# Side-chain requirements of a nanobody against HypA

The surface that this nanobody covers on hydrogenase maturation factor HypA, from Eubacteriales, is formed mainly by an N-terminal helix and the C-terminal β-strand beside it. Every structure and outcome described here is an in silico prediction, and none has been measured.

Target sequence: MRLHEISIMESTIDIVLKKAEECNFKTIRKVTLKIGELSGVMDEALRFAFNELKNYSMLKDAELCIDKIKARAYCKNCDINYDIDHFNKLCPICAGFPAKIVSGYELYLYSIEGE

Starting nanobody: QVQLVESGGALVQPGGSLRLSCAASGFTSNINEMRWYRQAPGKEREWVAAITRTMDYKTYEDSVKGRFTISRDDARNTVYLQMNSLKPEDTAVYYCAALAEALDRKRGILRMYEHWGQGTQVTVSS

Co-folded model of the target and the binder:
């Protein structure tokens, strides 16, 4: 278990609890995170951290849902979007460097479902 | 939904100043926080400054404190980043981001949305 994912999950849970109070939720059934493929965050480590840290009554039965976001880039020369990863970001047509990274760095709390 | 357009990026000499603008349109009443990020060549995107819905809360990354000022014009739905005493290490694409919330009370669902602009290039060079 890496300390990064534990720390990320602690911060996420603090935010979740604060927002649940603001919304007058008494229980939380589902927490959804959006996580990009380039974020460097391991899903299984986050799931483990969530289960270890959900000691609060509001989260006792809560599900963690992780919505993985595909890493994509834009090639200006070829005017296309294409899939990338940590190791290969070059355009598959011209082998040029991308003009921008369109998606893949996401790491944020997307939704809370409660009652 | 929310659309963000950055402007004001330019080439400047060290010690110079720039003001970046981020104009928001769409459902702007749901925005809780506006942020500036930057991404230098070969580096990860990093947070620079934030301003919350309340006018008392402005925050800055340590390396820009005292040099950069974030501000808000609610009438124009625009956030500014005033950058003074610019250094070569401030060279980056600067991105505006908005964190919006929507609560569906019937379903008990709070959704958070992160919206990004396209970026504006700031280059600090002799």
């Amino acid at each position: 278990m890496r300390l990064h994912e534990i720390s990320i999950m602690e911060s996420t849970i603090d935010i979740v609890l604060k927002k649940a109070e603001e919304c007058n939720f008494k229980t939380i059934r589902k927490v959804t995170l959006k996580i990009g493929e380039l974020s460097g965050v391991m899903d299984e480590a986050l799931r483990f951290a969530f289960n270890e840290l959900k000691n609060y009554s509001m989260l006792k039965d809560a599900e963690l849902c992780i919505d993985k976001i595909k890493a994509r880039a834009y090639c200006k020369n070829c005017d296309i979007n294409y899939d990338i990863d940590h190791f290969n970001k070059l355009c598959p047509i011209c082998a040029g460097f991308p003009a921008k990274i369109v998606s893949g760095y996401e790491l944020y709390l997307y939704s809370i479902e409660g009652e | 939904q929310v659309q963000l357009v950055e402007s004001g990026g330019a080439l400047v000499q060290p010690g110079g100043s720039l003001r970046l603008s981020c104009a928001a349109s769409g459902f702007t009443s749901n925005i809780n926080e506006m942020r500036w990020y930057r991404q230098a060549p070969g580096k990860e995107r990093e947070w620079v400054a934030a301003i919350t819905r309340t006018m008392d809360y402005k925050t800055y990354e340590d390396s820009v404190k005292g040099r950069f000022t974030i501000s808000r014009d609610d009438a124009r739905n625009t956030v500014y980043l005033q950058m003074n005493s610019l250094k070569p290490e401030d060279t980056a694409v600067y991105y505006c981001a908005a964190l919006a919330e929507a609560l569906d009370r019937k379903r008990g669902i709070l959704r958070m949305y992160e919206h990004w602009g396209q970026g504006t290039q700031v280059t600090v060079s002799s």

Residues are numbered sequentially along each chain, without an antibody numbering scheme. In the starting design, CDR3 runs along the target strand, where binder Gly108, Leu110 and Met112 form main-chain hydrogen bonds with target Gly114, Ile112 and Tyr110, respectively. Each design carries one mutation in the binder and is compared with the parent sequence, meaning the best design up to that point.

## 1. Glu101Phe

Glu101, in CDR3, lies against Lys19 of the target helix and forms a salt bridge with it. With phenylalanine here, the design ranks better and becomes the parent sequence. The pose shifts, and the ring touches both Lys19 and Leu109 of HypA. Nonpolar packing between helix and strand appears to be worth more than the charge pair it replaces.

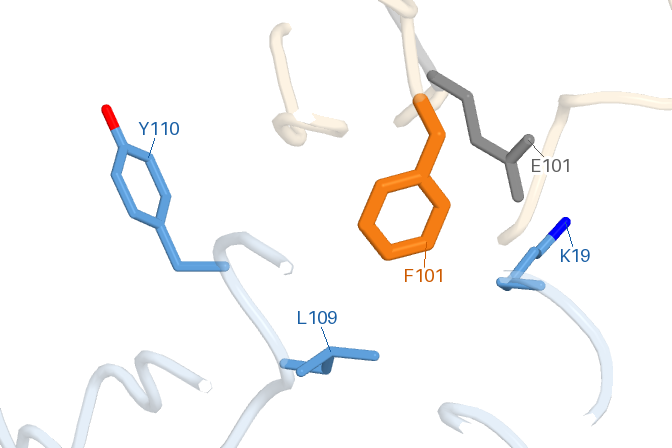
Glu101Phe with target Lys19, Leu109 and Tyr110, showing the old side chain in gray, the new one in orange and target residues in blue. The close-ups each come from a single predicted structure, whose polar contacts are dashed; the text counts only contacts that most of the models share.

## 2. Ile109Lys

Ile109 sits in the strand-pairing stretch of CDR3 and rests on target Glu113. Lysine in its place is predicted to diminish binding sharply, so isoleucine stays. Although lysine could in principle pair with the glutamate, no reliable pose emerges. One possibility is that the extended backbone depends on a β-branched, nonpolar residue.

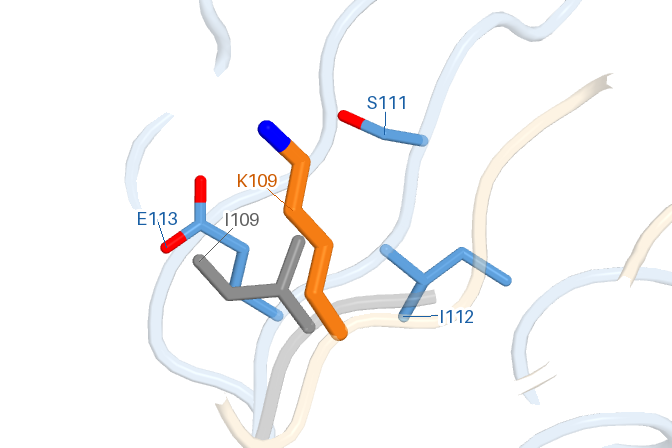
Ile109Lys beside target Ser111, Ile112 and Glu113.

## 3. Arg107Pro

Proline replaces CDR3 Arg107, whose backbone hydrogen-bonds to target Arg29. The mutation is expected to hurt and is not kept. The complex is too uncertain for its contacts to be read, so the loss of the arginine side chain cannot be separated from the constraint that proline puts on the loop.

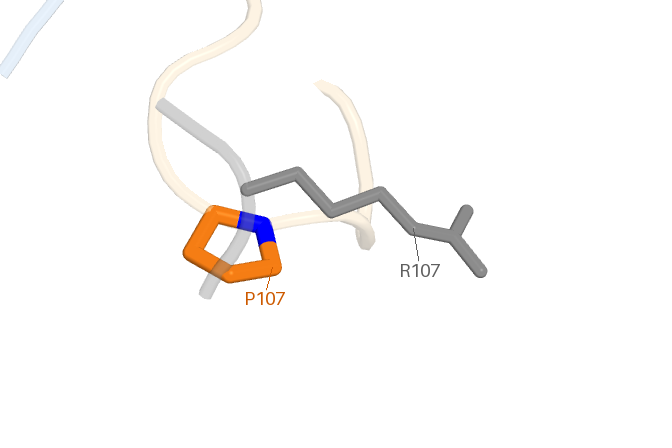
Arg107Pro, with no target residue near enough to draw.

## 4. Ser29Gln

Ser29 of CDR1 only grazes target Lys19. Changing it to glutamine leaves the ranking about the same, and the parent sequence stands. The longer side chain finds no lasting partner, which suggests a peripheral position.

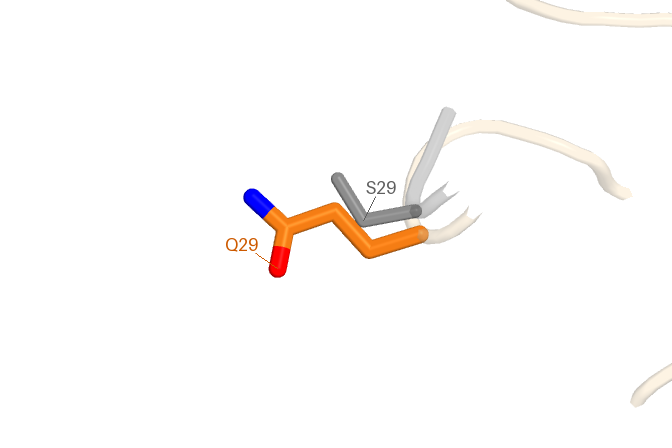
Ser29Gln, with no target residue within drawing range.

## 5. Thr54Ile

Thr54, in CDR2, has no stable contact with HypA. The isoleucine variant is predicted to bind more tightly and is carried forward. In a shifted pose, Ile54 packs against Ile8 of the target helix and Tyr108 and Leu109 of the target strand. Elsewhere, binder Asn30 gains a hydrogen bond to target Lys19, while binder Glu33 and Trp47 settle against target Tyr108 and Tyr105. Isoleucine keeps the branching of threonine but trades its hydroxyl for hydrocarbon, which probably lets it anchor CDR2 in this hydrophobic patch.

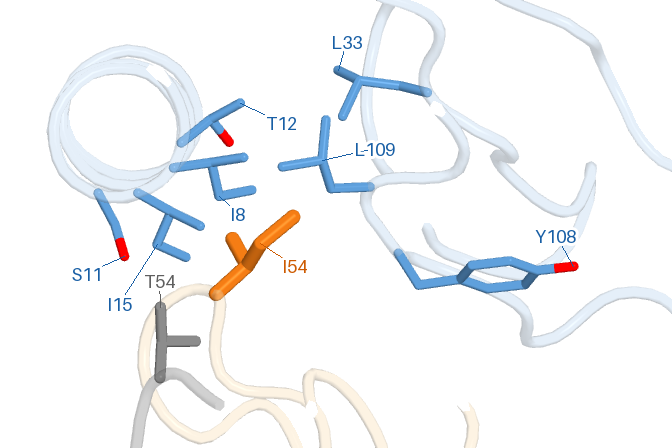
Thr54Ile, with the old binder laid onto the new pose, among target residues including Ile8, Tyr108 and Leu109.

## 6. Gly108Ser

Gly108 of CDR3 pairs through its main chain with target Gly114. Serine makes no appreciable difference to predicted binding and is not adopted. The hydrogen bond persists, and both Ser108 and binder Leu110 now touch target Phe25, while binder Ile54 loses target Leu109. There seems to be room for a small side chain, but no net benefit from it.

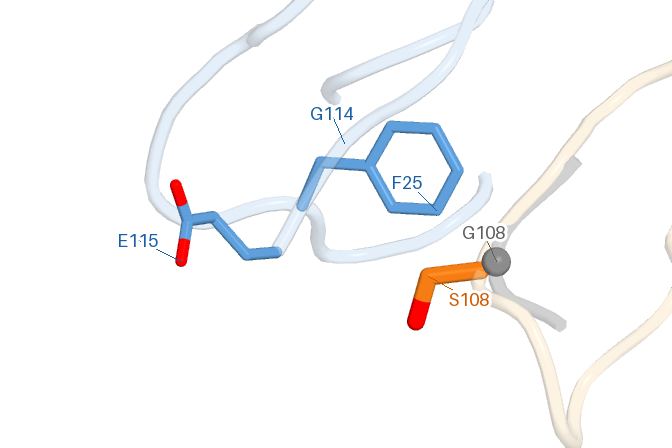
Gly108Ser near target Phe25, Gly114 and Glu115.

## 7. Ile109Val

Valine shortens Ile109, the CDR3 residue lying on target Glu113, by one carbon. The design ranks level with the parent sequence, which is retained. Valine makes the same contact, consistent with the idea that β-branching and nonpolar character matter more here than exact size.

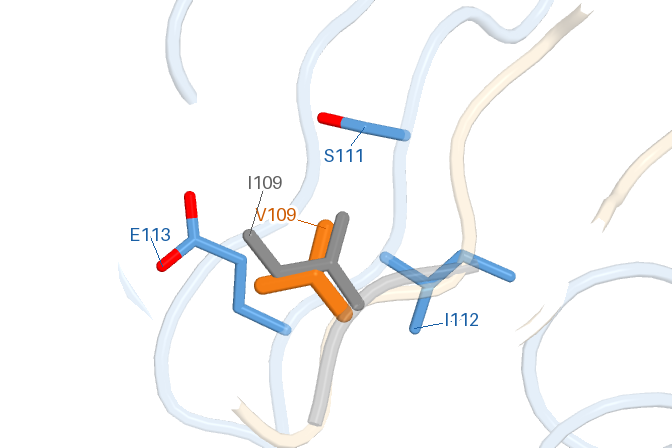
Ile109Val alongside target Ser111, Ile112 and Glu113.

## 8. Ile54Asn

Asparagine takes the place of Ile54, which contacts target Ile8, Tyr108 and Leu109. This design is predicted to bind more weakly and is set aside. Asn54 holds no steady contact, the pose moves, and binder Asn30, Glu33 and Trp47 lose the interactions that arrived with isoleucine. Since the two side chains are of broadly similar size, the polarity of the amide is the likely cause.

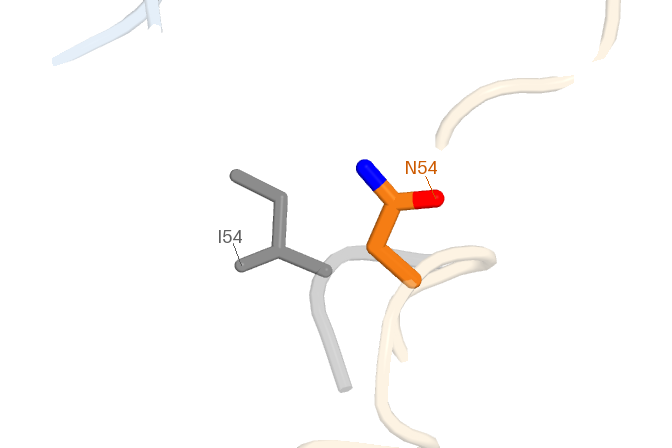
Ile54Asn, with the old binder superposed on the new pose and no target residue close enough to show.

## 9. Ile54Phe

The same isoleucine, seated between target Ile8, Tyr108 and Leu109, is now changed to phenylalanine. The result ranks far worse, and Ile54 remains. The ring fails to engage HypA, the binder shifts, and the contacts of its Asn30, Glu33 and Trp47 again disappear. Hydrophobicity alone is apparently insufficient, perhaps because the patch accommodates a compact branched group but not a broad, rigid ring.

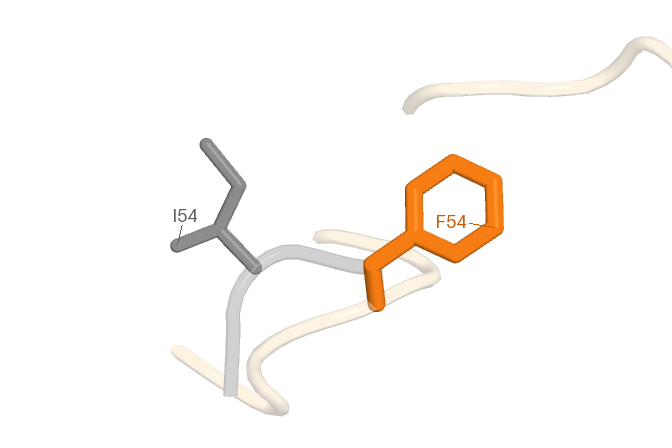
Ile54Phe, with the old binder laid onto the new pose and no target residue in range.

## 10. Ile109Asn

This mutation puts a polar amide where CDR3 Ile109 meets target Glu113. It is predicted to diminish binding and is dropped. Asn109 still touches Glu113 and adds a hydrogen bond to the backbone of target Gly114. Binder Asp62 also gains a salt bridge with target Lys89, and binder Leu110 reaches target Phe25. However, binder Leu103 leaves target Cys23 and Phe25, and binder Ile54 leaves target Leu109. The lost packing seems to outweigh these gains, and asparagine, like lysine, may support the paired strand less well than isoleucine or valine.

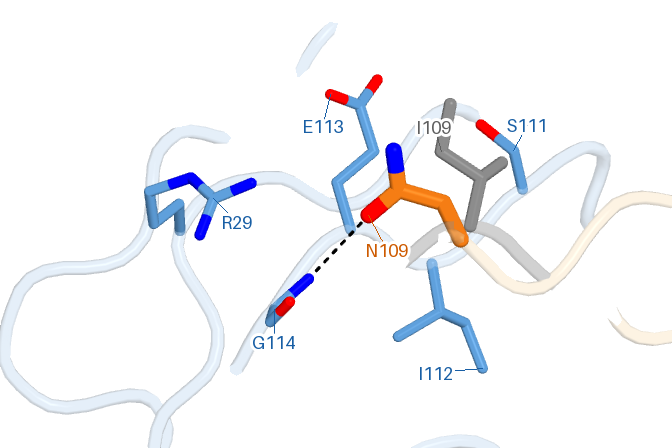
Ile109Asn with target Arg29 and Ser111 through Gly114.

## 11. Thr52Leu

Thr52 of CDR2 makes only glancing contact with target Leu107 and Tyr108. Leucine is expected to hurt considerably, and the parent sequence is unchanged. No dependable pose is available to explain this, although the larger side chain may not fit at this position.

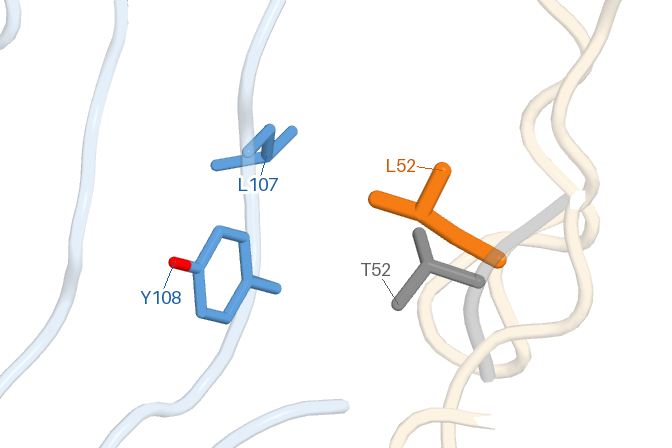
Thr52Leu next to target Leu107 and Tyr108.

## 12. Thr52Val

Valine preserves the shape of Thr52, at the edge of target Leu107 and Tyr108, while exchanging its hydroxyl for a methyl group. The design is predicted to bind much more weakly and is discarded. Val52 has no persistent target contact, and binder Glu33, Trp47 and Ile54 part from target Tyr108, Tyr105 and Ile8, although binder Glu44 gains a hydrogen bond to target Asn81. Both nonpolar replacements remove the hydroxyl, so that group may help hold CDR2 in shape.

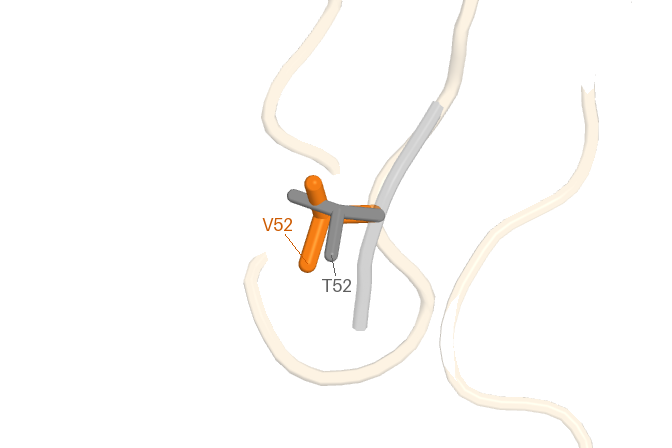
Thr52Val, with the old binder overlaid on the new pose and no target residue near enough to appear.

## 13. Met55Ala

Met55, in CDR2, lies on target Ser7 and Ile8 and hydrogen-bonds through its backbone to target Ser11. Truncation to alanine is predicted to be about neutral, and methionine is kept. The backbone bond survives, and binder Arg53 forms another to Ser11. Either the methionine packing contributes little or the new bond offsets its loss.

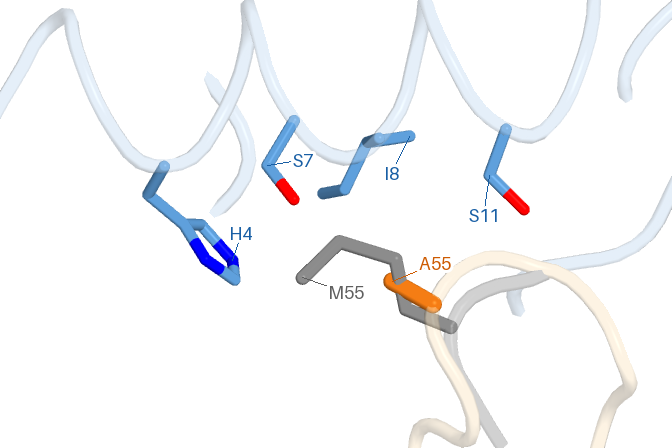
Met55Ala facing target His4, Ser7, Ile8 and Ser11.

## 14. Arg111Glu

Arg111 of CDR3 rests against target Tyr110, and glutamate reverses its charge. The mutation is predicted to boost binding and enters the parent sequence. Glu111 retains the packing, hydrogen-bonds to Tyr110 and also contacts target Ser111. This closer fit to the strand plausibly outweighs the loss of a hydrogen bond between binder Tyr57 and the backbone of target Ser39.

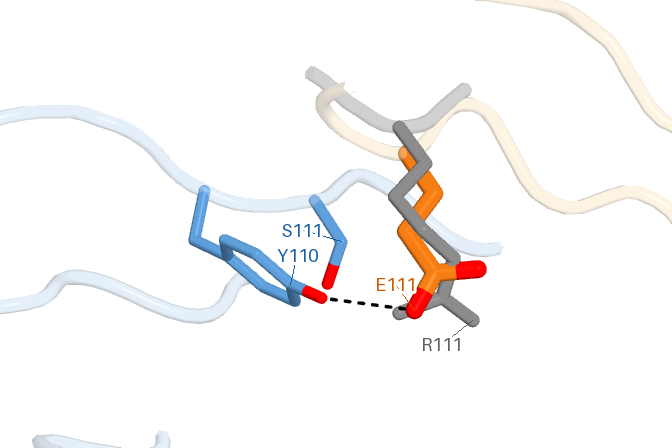
Arg111Glu against target Tyr110 and Ser111.

## 15. Arg107Ser

Serine is substituted for Arg107, the CDR3 residue whose main chain bonds to target Arg29. The design ranks worse, so arginine stays. The hydrogen bond is intact, and the contacts therefore do not explain the result. Taken with the proline variant, it suggests that the arginine side chain matters indirectly.

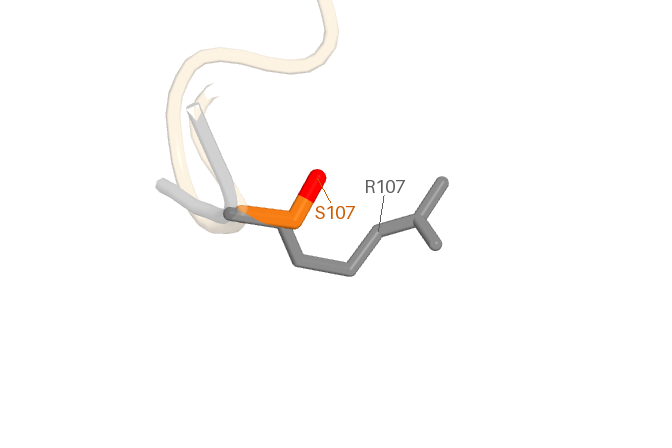
Arg107Ser, with no target residue close enough to include.

## 16. Glu33Asp

Glu33 of CDR1 packs against target Tyr108, and aspartate offers the same charge on a shorter side chain. Weaker binding is predicted, and the mutation is not retained. Asp33 instead touches and hydrogen-bonds to target Ser7. Binder Asn30 and Asp62 lose their hydrogen bonds to target Lys19 and Tyr105, and binder Ile54 loses target Leu109. The extra methylene of glutamate probably provides the reach needed to lie on the tyrosine.

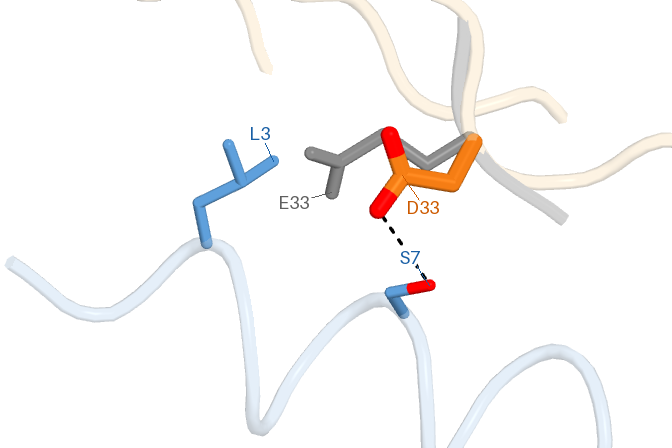
Glu33Asp, with the old binder laid onto the new pose, near target Leu3 and Ser7.

## The final design and the preferences of HypA

The best design overall combines Thr54Ile, Glu101Phe and Arg111Glu. It ranks far better than the starting nanobody, and its interface is predicted with moderate confidence.

Final nanobody: QVQLVESGGALVQPGGSLRLSCAASGFTSNINEMRWYRQAPGKEREWVAAITRIMDYKTYEDSVKGRFTISRDDARNTVYLQMNSLKPEDTAVYYCAALAFALDRKRGILEMYEHWGQGTQVTVSS

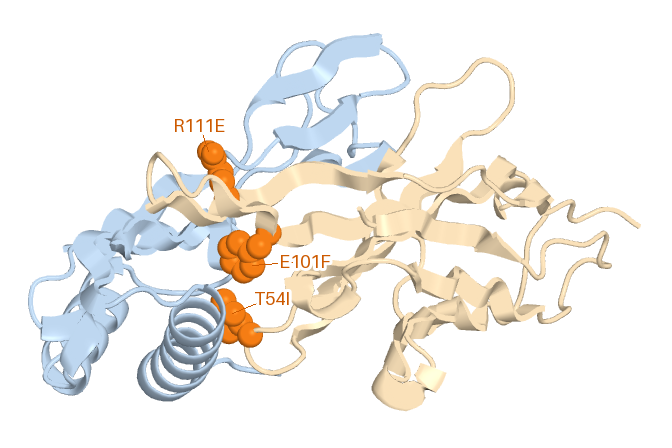
The final complex, with HypA in pale blue, the nanobody in pale orange and the side chains that differ from the start as orange spheres.

The predictions favor a binder whose CDR3 pairs with the backbone of the target strand from Tyr110 to Gly114. Along this stretch of the binder they prefer isoleucine or valine at position 109, glutamate over arginine at 111, and arginine at 107. Nonpolar side chains then link the target strand to the helix, with binder Phe101 on target Lys19, Leu109 and Ile112, and binder Ile54 on target Ile8, Tyr108 and Leu109. Binder Leu103 and Leu110, which are not varied here, extend this packing to target Cys23. The models also favor keeping the hydroxyl of binder Thr52 and the full length of binder Glu33, whereas positions 29, 55 and 108 tolerate the replacements tried.

The changes predicted to hurt are a polar residue or aromatic ring at binder position 54, lysine or asparagine at 109, an aliphatic residue at 52, proline or serine at 107, and aspartate at 33. In these models, a new hydrogen bond or salt bridge is not expected to help when it comes at the cost of the nonpolar packing between helix and strand.